User: How can a nanobody hold on to a site where greasy leucines and valines lie among charged side chains and exposed backbone? It has to cover the nonpolar surface without leaving polar groups short of partners. My target is the antibiotic biosynthesis monooxygenase from Oceanidesulfovibrio marinus.

Target sequence: MIVWHSLWQRRLVRAAHSHAKEHATRRPLMSNEPVIVLAMLKFKGPIPQSVLDYLPEVVAKTRAEEGCNSYVPHVPMDGEANQIYLHESWRSKEDLDIHLKTPHLQKLVEVAGPHLAADLDVTLWKSAL

Starting nanobody: QVQLVESGGGSVQAGGSLRLSCAASGNISSIGGYGWFRQGPGKEREGVASINVRSGLTYYTDSVKGRFTISQDNAKNTIYLQMNSLKPEDTAMYFCAGSDRLYLIGANPDSYNYWGRGTQVTVSS

In silico complex, binder last:
Amino acid sequence: MIVWHSLWQRRLVRAAHSHAKEHATRRPLMSNEPVIVLAMLKFKGPIPQSVLDYLPEVVAKTRAEEGCNSYVPHVPMDGEANQIYLHESWRSKEDLDIHLKTPHLQKLVEVAGPHLAADLDVTLWKSAL
Amino acid sequence: QVQLVESGGGSVQAGGSLRLSCAASGNISSIGGYGWFRQGPGKEREGVASINVRSGLTYYTDSVKGRFTISQDNAKNTIYLQMNSLKPEDTAMYFCAGSDRLYLIGANPDSYNYWGRGTQVTVSS
Repeated sequence: MIVWHSLWQRRLVRAAHSHAKEHATRRPLMSNEPVIVLAMLKFKGPIPQSVLDYLPEVVAKTRAEEGCNSYVPHVPMDGEANQIYLHESWRSKEDLDIHLKTPHLQKLVEVAGPHLAADLDVTLWKSAL
Repeated sequence: QVQLVESGGGSVQAGGSLRLSCAASGNISSIGGYGWFRQGPGKEREGVASINVRSGLTYYTDSVKGRFTISQDNAKNTIYLQMNSLKPEDTAMYFCAGSDRLYLIGANPDSYNYWGRGTQVTVSS
């Protein structure tokens, strides 16, 4: 029986330095607005250590995707951390679809999925302005 | 309206394999994901596996990982569950379900809107 490689492969993830924006630049308005993703991973109990251990790797690999503008996991400021809130920005819906097919996202689902209290519902948003 | 029709159930000895099919028809363009669920005698319905239509992203409950594979053939509007290394504990009525959430990941029954009538799988020692 293959238990999914649930053994976390500890890797020192070199911080993928997303190129810091040197300064806000004025850009012409383009028809291709970013796709914003708001996703809540709500766990049955405290965030599992296996999820916390994997998180740096999936973040680094996701931020390295050409279509990823930003990918930021958050935990609650107060109380026991039983959830992770992902705030993401993607260049296009097509780039998000590519991300959703990646092995690193599939692994996040495998590691986190058994511990979720509710199914993950990834919702897409655009700027109201 | 959406219709889901399961097939491929039957009896098999432990260690054997079965492939379930779920044919989807009707207004299926609104379905974001499909799932397989099962209910054993005297037990609650539980999620087995799910697949997201657009991304192909899959989810499996721990008890079936490595043994079951969910897949889809979008040209035929059919979802499959390949069940290998079957155990007596896998004996259950198996249901196909669909969700109108476009990017749902998981197999909680509460997330699914459309249900088939089920197909019986019986695994004997």

Advisor: All the structures and binding effects here are computed, and none has been measured. Numbering runs sequentially along each chain, with no antibody scheme.

In the starting model, the binder's CDR2 loop lies against a helical surface bearing target Leu100, Leu105 and Val109, while binder Arg54 forms a salt bridge with target Asp97. CDR3 follows the target's loop and strand from Asp119 to Leu124.

User: Take p.Tyr103Leu in CDR3. The tyrosine hydrogen-bonds to target Asp97, packs against Leu100, Val122 and Leu124, and pairs its backbone with that of Val122. How does leucine do?

Advisor: It is predicted to bind far more weakly, and no reliable bound arrangement emerges. Leucine lacks both the hydroxyl and the broad ring, so it plausibly gives up the tyrosine's interactions without gaining anything in return. The starting design stays.

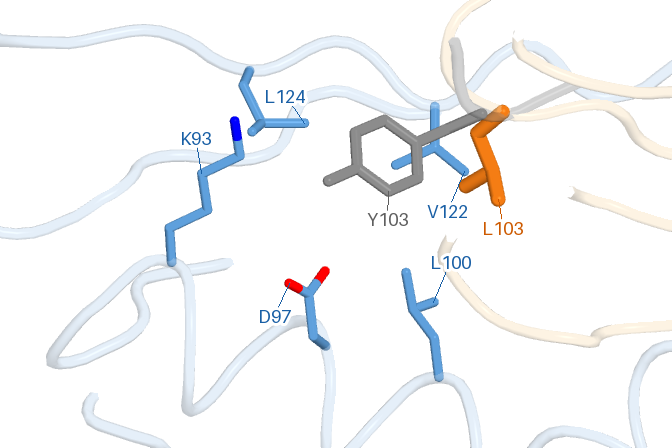
Binder p.Tyr103Leu on the earlier pose, near target Asp97, Leu100, Val122 and Leu124, with the old side chain gray, the new one orange and target residues blue. Throughout, dashed lines are the polar contacts of just the one model drawn; the text goes by what most predictions agree on, which may be fewer bonds.

User: What about p.Ser55Ala/p.Tyr103Ile? That replaces the same tyrosine along with a CDR2 serine that rests on target Leu100.

Advisor: This variant outperforms the start in silico and becomes the best design so far. Ala55 touches target Leu100 and Lys101, but Ile103 has no lasting contact, and the binder shifts. Binder Leu104 leaves target Asp119 for Leu100 and Leu120, binder Leu102 meets Val122, and binder Ile105 loses its backbone pairing with Leu120.

Neighboring leucines thus take over the nonpolar surface, which may be what compensates for the tyrosine here. Neither change is tested alone, so neither can take the credit.

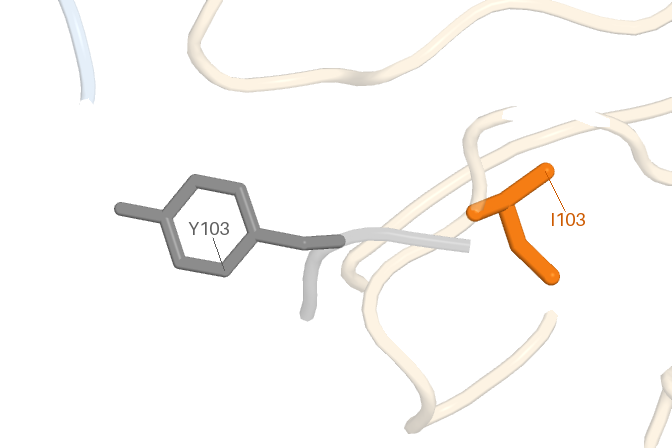
Binder p.Tyr103Ile with the old binder laid onto the new pose and no target residue close enough to draw.

User: From there, consider p.Ala55Asn. The alanine sits against target Leu100 and Lys101.

Advisor: Predicted binding is much weaker, with no dependable pose. A larger, polar amide may be hard to fit or to satisfy against that helix. Alanine is kept.

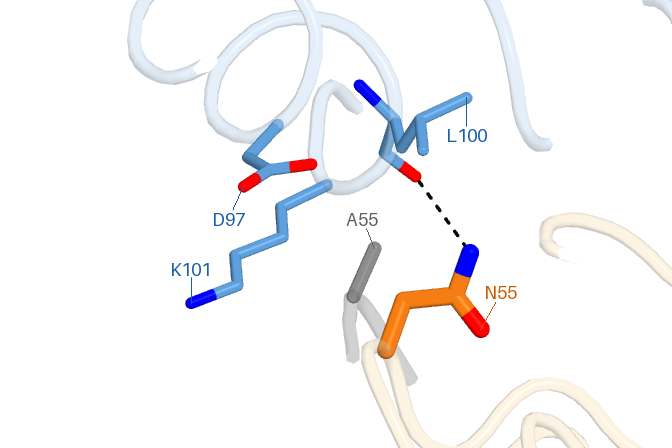
Binder p.Ala55Asn beside target Asp97, Leu100 and Lys101.

User: And p.Asn108Arg in CDR3? The asparagine lies against target Asp119 and hydrogen-bonds to it through its backbone.

Advisor: The variant is predicted to bind more tightly, and Arg108 is carried forward. It keeps the Asp119 interactions, adds a hydrogen bond to the backbone of target Ala117 and packs against Ala118. Reaching more of this loop is the likely benefit. A positive charge near an aspartate could help too, but no salt bridge appears.

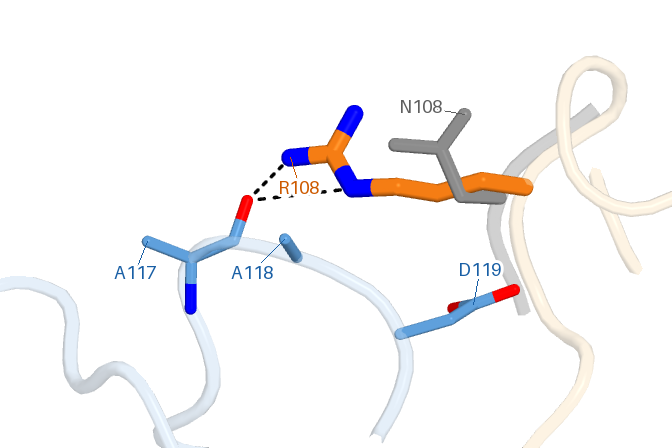
Binder p.Asn108Arg with target Ala117, Ala118 and Asp119.

User: What does p.Arg108His do, given the arginine's contacts with target Ala117, Ala118 and Asp119?

Advisor: Predicted binding is about the same, so arginine stays. Histidine reproduces those contacts and makes a further hydrogen bond to Asp119. Since it is usually mostly uncharged, this suggests that reach and hydrogen bonding matter more here than a full positive charge.

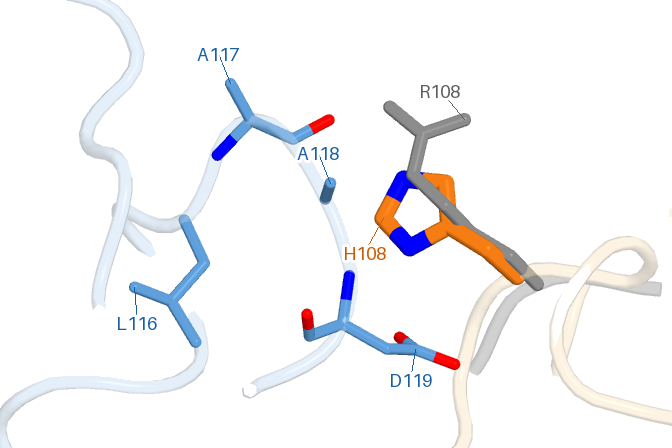
Binder p.Arg108His with target Leu116, Ala117, Ala118 and Asp119.

User: How about p.Ile105Leu? This CDR3 isoleucine nestles against target Val109, Leu116 and Leu120.

Advisor: It underperforms badly in silico, and the complex has no convincing pose. The two side chains are the same size and similarly greasy, but isoleucine branches nearer the backbone. That shape probably fits the patch or steadies the binder's loop, so Ile105 remains.

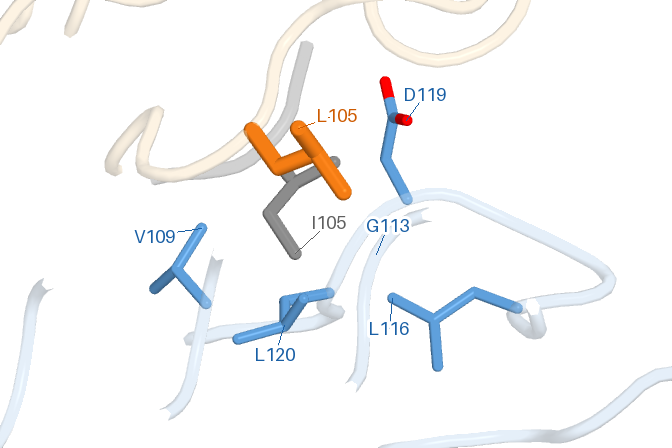
Binder p.Ile105Leu among target Val109, Gly113, Leu116, Asp119 and Leu120.

User: Now p.Ala55Lys/p.Ser111Arg. The alanine touches target Leu100 and Lys101, and the CDR3 serine hydrogen-bonds to target Asp119.

Advisor: The pair is predicted to bind much more weakly and is dropped. With no trustworthy pose, the reasons are guesses. Lysine would bring bulk and a like charge next to target Lys101, while arginine may be too long to replace serine's short hydrogen bond. Either or both could be responsible.

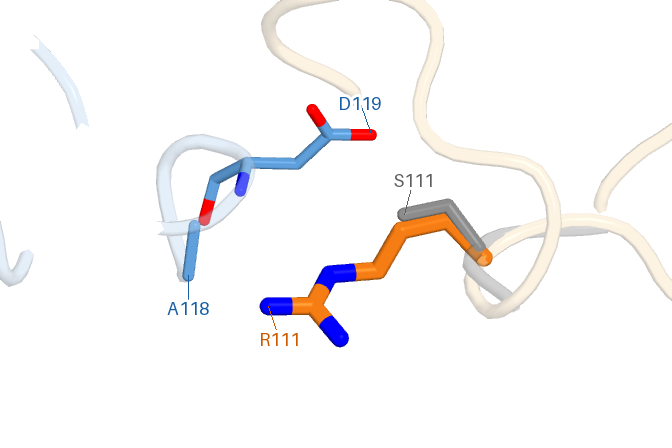
The binder's p.Ser111Arg change on the earlier pose, near target Ala118 and Asp119.

User: What happens with p.Arg108Pro? The arginine contacts target Ala117 and Ala118, and its backbone bonds to Asp119.

Advisor: Predicted binding becomes far weaker, no clear pose is found, and arginine is retained. Asparagine, arginine and histidine all make that backbone hydrogen bond. Proline has no backbone NH to donate and also restricts the loop's shape, which could explain why it differs.

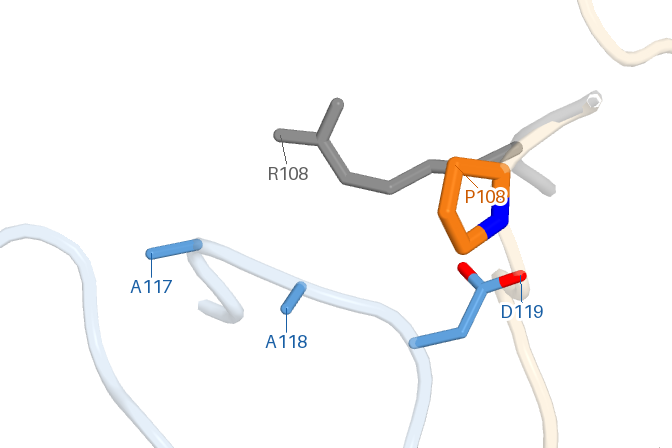
Binder p.Arg108Pro on the earlier pose, near target Ala117, Ala118 and Asp119.

User: Consider p.Tyr59Ala/p.Leu104Tyr. The CDR2 tyrosine covers target Val109 and Gly113 and hydrogen-bonds to the Gly113 backbone. The CDR3 leucine packs against target Leu100, Leu120 and Val122.

Advisor: This variant underperforms by a wide margin in silico, with no credible docking, and neither change is kept. Alanine would uncover the helix and lose a hydrogen bond, while tyrosine would push a larger, polar-tipped ring into a greasy patch. Their effects cannot be separated.

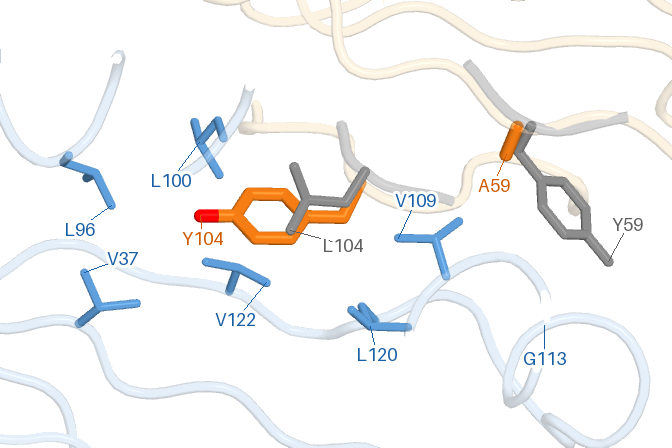
Binder p.Tyr59Ala/p.Leu104Tyr with target Leu96, Leu100, Val109, Gly113, Leu120 and Val122.

User: And p.Leu104Trp by itself, where the leucine meets target Leu100, Leu120 and Val122?

Advisor: Tryptophan is predicted to bind far more weakly, without a reliable pose, so leucine stays. Being hydrophobic is apparently not enough. The space probably suits a compact aliphatic side chain better than a large, rigid ring, which also fits the variant carrying tyrosine here.

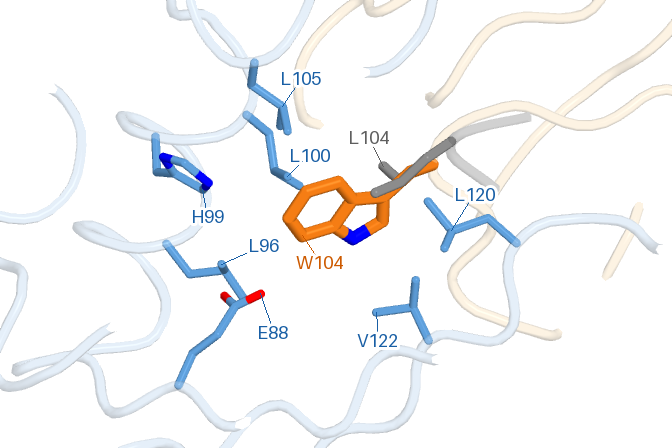
Binder p.Leu104Trp on the earlier pose, among target Glu88, Leu96, His99, Leu100, Leu105, Leu120 and Val122.

User: What about p.Gly106Leu? This CDR3 glycine only grazes target Asp119.

Advisor: Predicted binding is much weaker, and the binder finds no well-defined position. So faint a contact does not explain that. Glycine may allow a backbone turn that leucine resists, or there may be no room for a side chain. Gly106 stays.

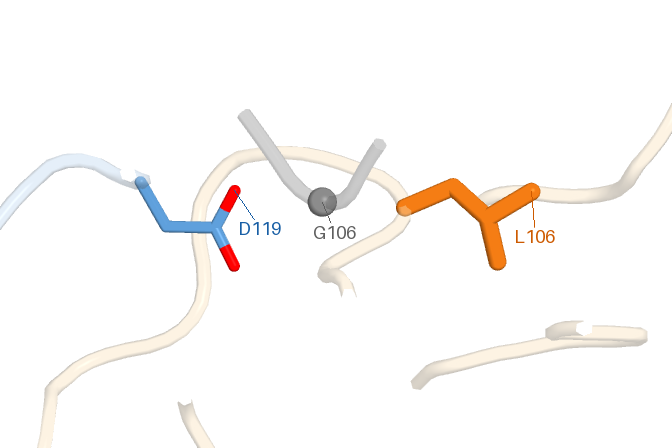
Binder p.Gly106Leu beside target Asp119.

User: Next door is p.Ala107Val. The alanine's backbone hydrogen-bonds to target Asp119.

Advisor: This variant is predicted to bind far more tightly and becomes the best design so far. Valine makes the same backbone bond and no new contact, so the contacts do not account for the gain. Its branched side chain might help hold CDR3 in a suitable shape.

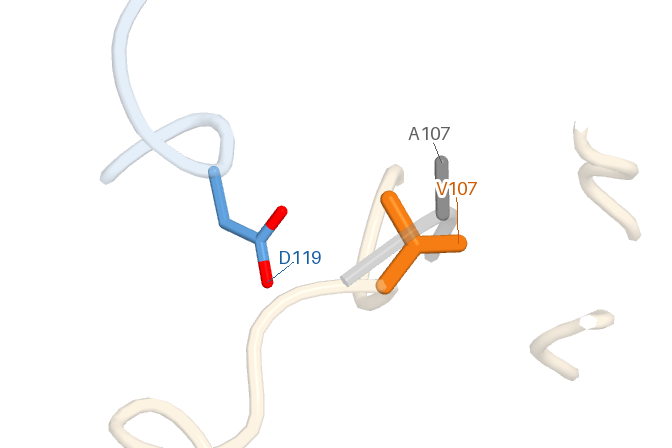
Binder p.Ala107Val beside target Asp119.

User: How does p.Arg101Val fare? In the current design, this CDR3 arginine has no persistent contact with the target.

Advisor: It strongly underperforms in silico and gives no dependable pose, so Arg101 is kept. Direct contacts offer no explanation. The arginine may support the loop's conformation or contribute longer-range electrostatic attraction.

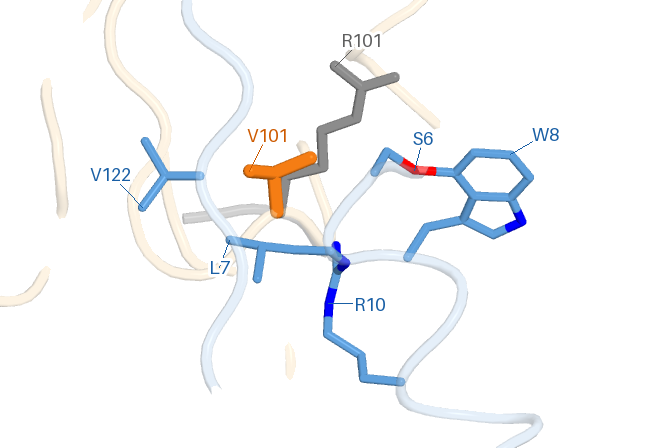
Binder p.Arg101Val on the earlier pose, near target Ser6, Leu7, Trp8, Arg10 and Val122.

User: What does p.Ala55Asn do now that Arg108 and Val107 are in place? The alanine still touches target Leu100 and Lys101.

Advisor: Once again, predicted binding is far weaker and no convincing pose forms. Alanine stays. The same result in a second background supports the idea that this spot has little room for a larger polar group.

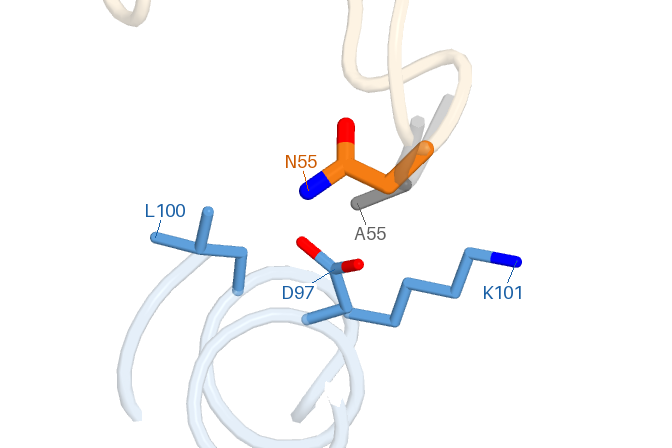
Binder p.Ala55Asn in the Val107 and Arg108 background, beside target Asp97, Leu100 and Lys101.

User: And p.Asn113Asp? This CDR3 asparagine has no regular partner on the target.

Advisor: Predicted binding is essentially unchanged, and the change is not adopted. Aspartate makes no lasting contact either, so the position seems to tolerate a negative charge without benefiting from it.

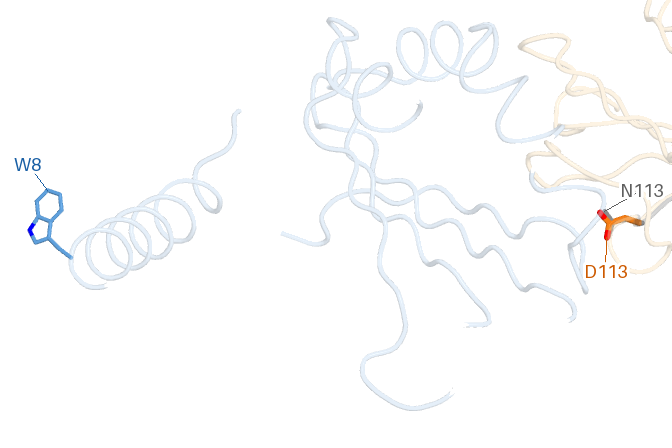
Binder p.Asn113Asp with target Trp8.

User: Which design comes out best overall?

Advisor: It is the one carrying p.Ser55Ala/p.Tyr103Ile/p.Ala107Val/p.Asn108Arg. It is predicted to bind far more tightly than the start, and its interface is modelled with confidence.

Final nanobody: QVQLVESGGGSVQAGGSLRLSCAASGNISSIGGYGWFRQGPGKEREGVASINVRAGLTYYTDSVKGRFTISQDNAKNTIYLQMNSLKPEDTAMYFCAGSDRLILIGVRPDSYNYWGRGTQVTVSS

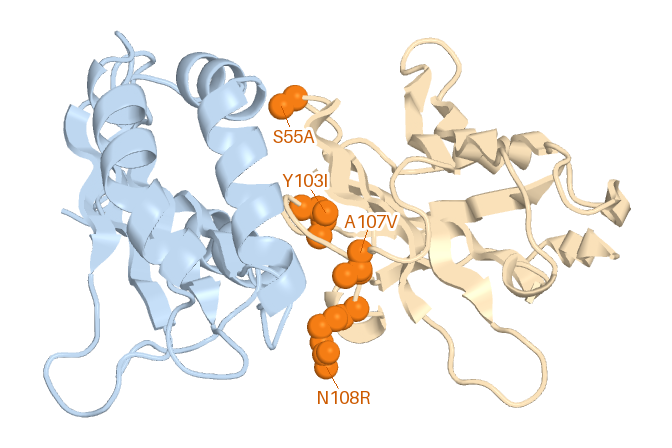
The whole final complex, with the target pale blue, the binder pale orange and the side chains that differ from the start as orange spheres.

User: So what does this target want from a binder?

Advisor: The predictions favor closely fitted aliphatic side chains on its nonpolar surface. Binder Leu104 covers target Leu100, Leu120 and Val122, Ile105 covers Val109, Leu116 and Leu120, and Leu102 adds to the packing on Val122.

Along the helical surface, they favor a small residue such as alanine at binder position 55. Binder Leu57 and Tyr59 shield target Val109 and its neighbors, Arg54 pairs with target Asp97, and the Thr58 backbone bonds to target Gln106, although none of these four is tested alone.

At the polar edge, target Asp119 takes hydrogen bonds from binder Ser111 and the backbones of residues 107 and 108. Valine is favored at 107, and arginine or histidine at 108. Binder Gly106 and Arg101 are worth keeping despite making little or no contact.

The predictions argue against larger polar residues at binder position 55, big rings at 104, leucine at 105 or 106, and proline at 108. They also disfavor swapping Tyr103 for leucine with nothing else changed.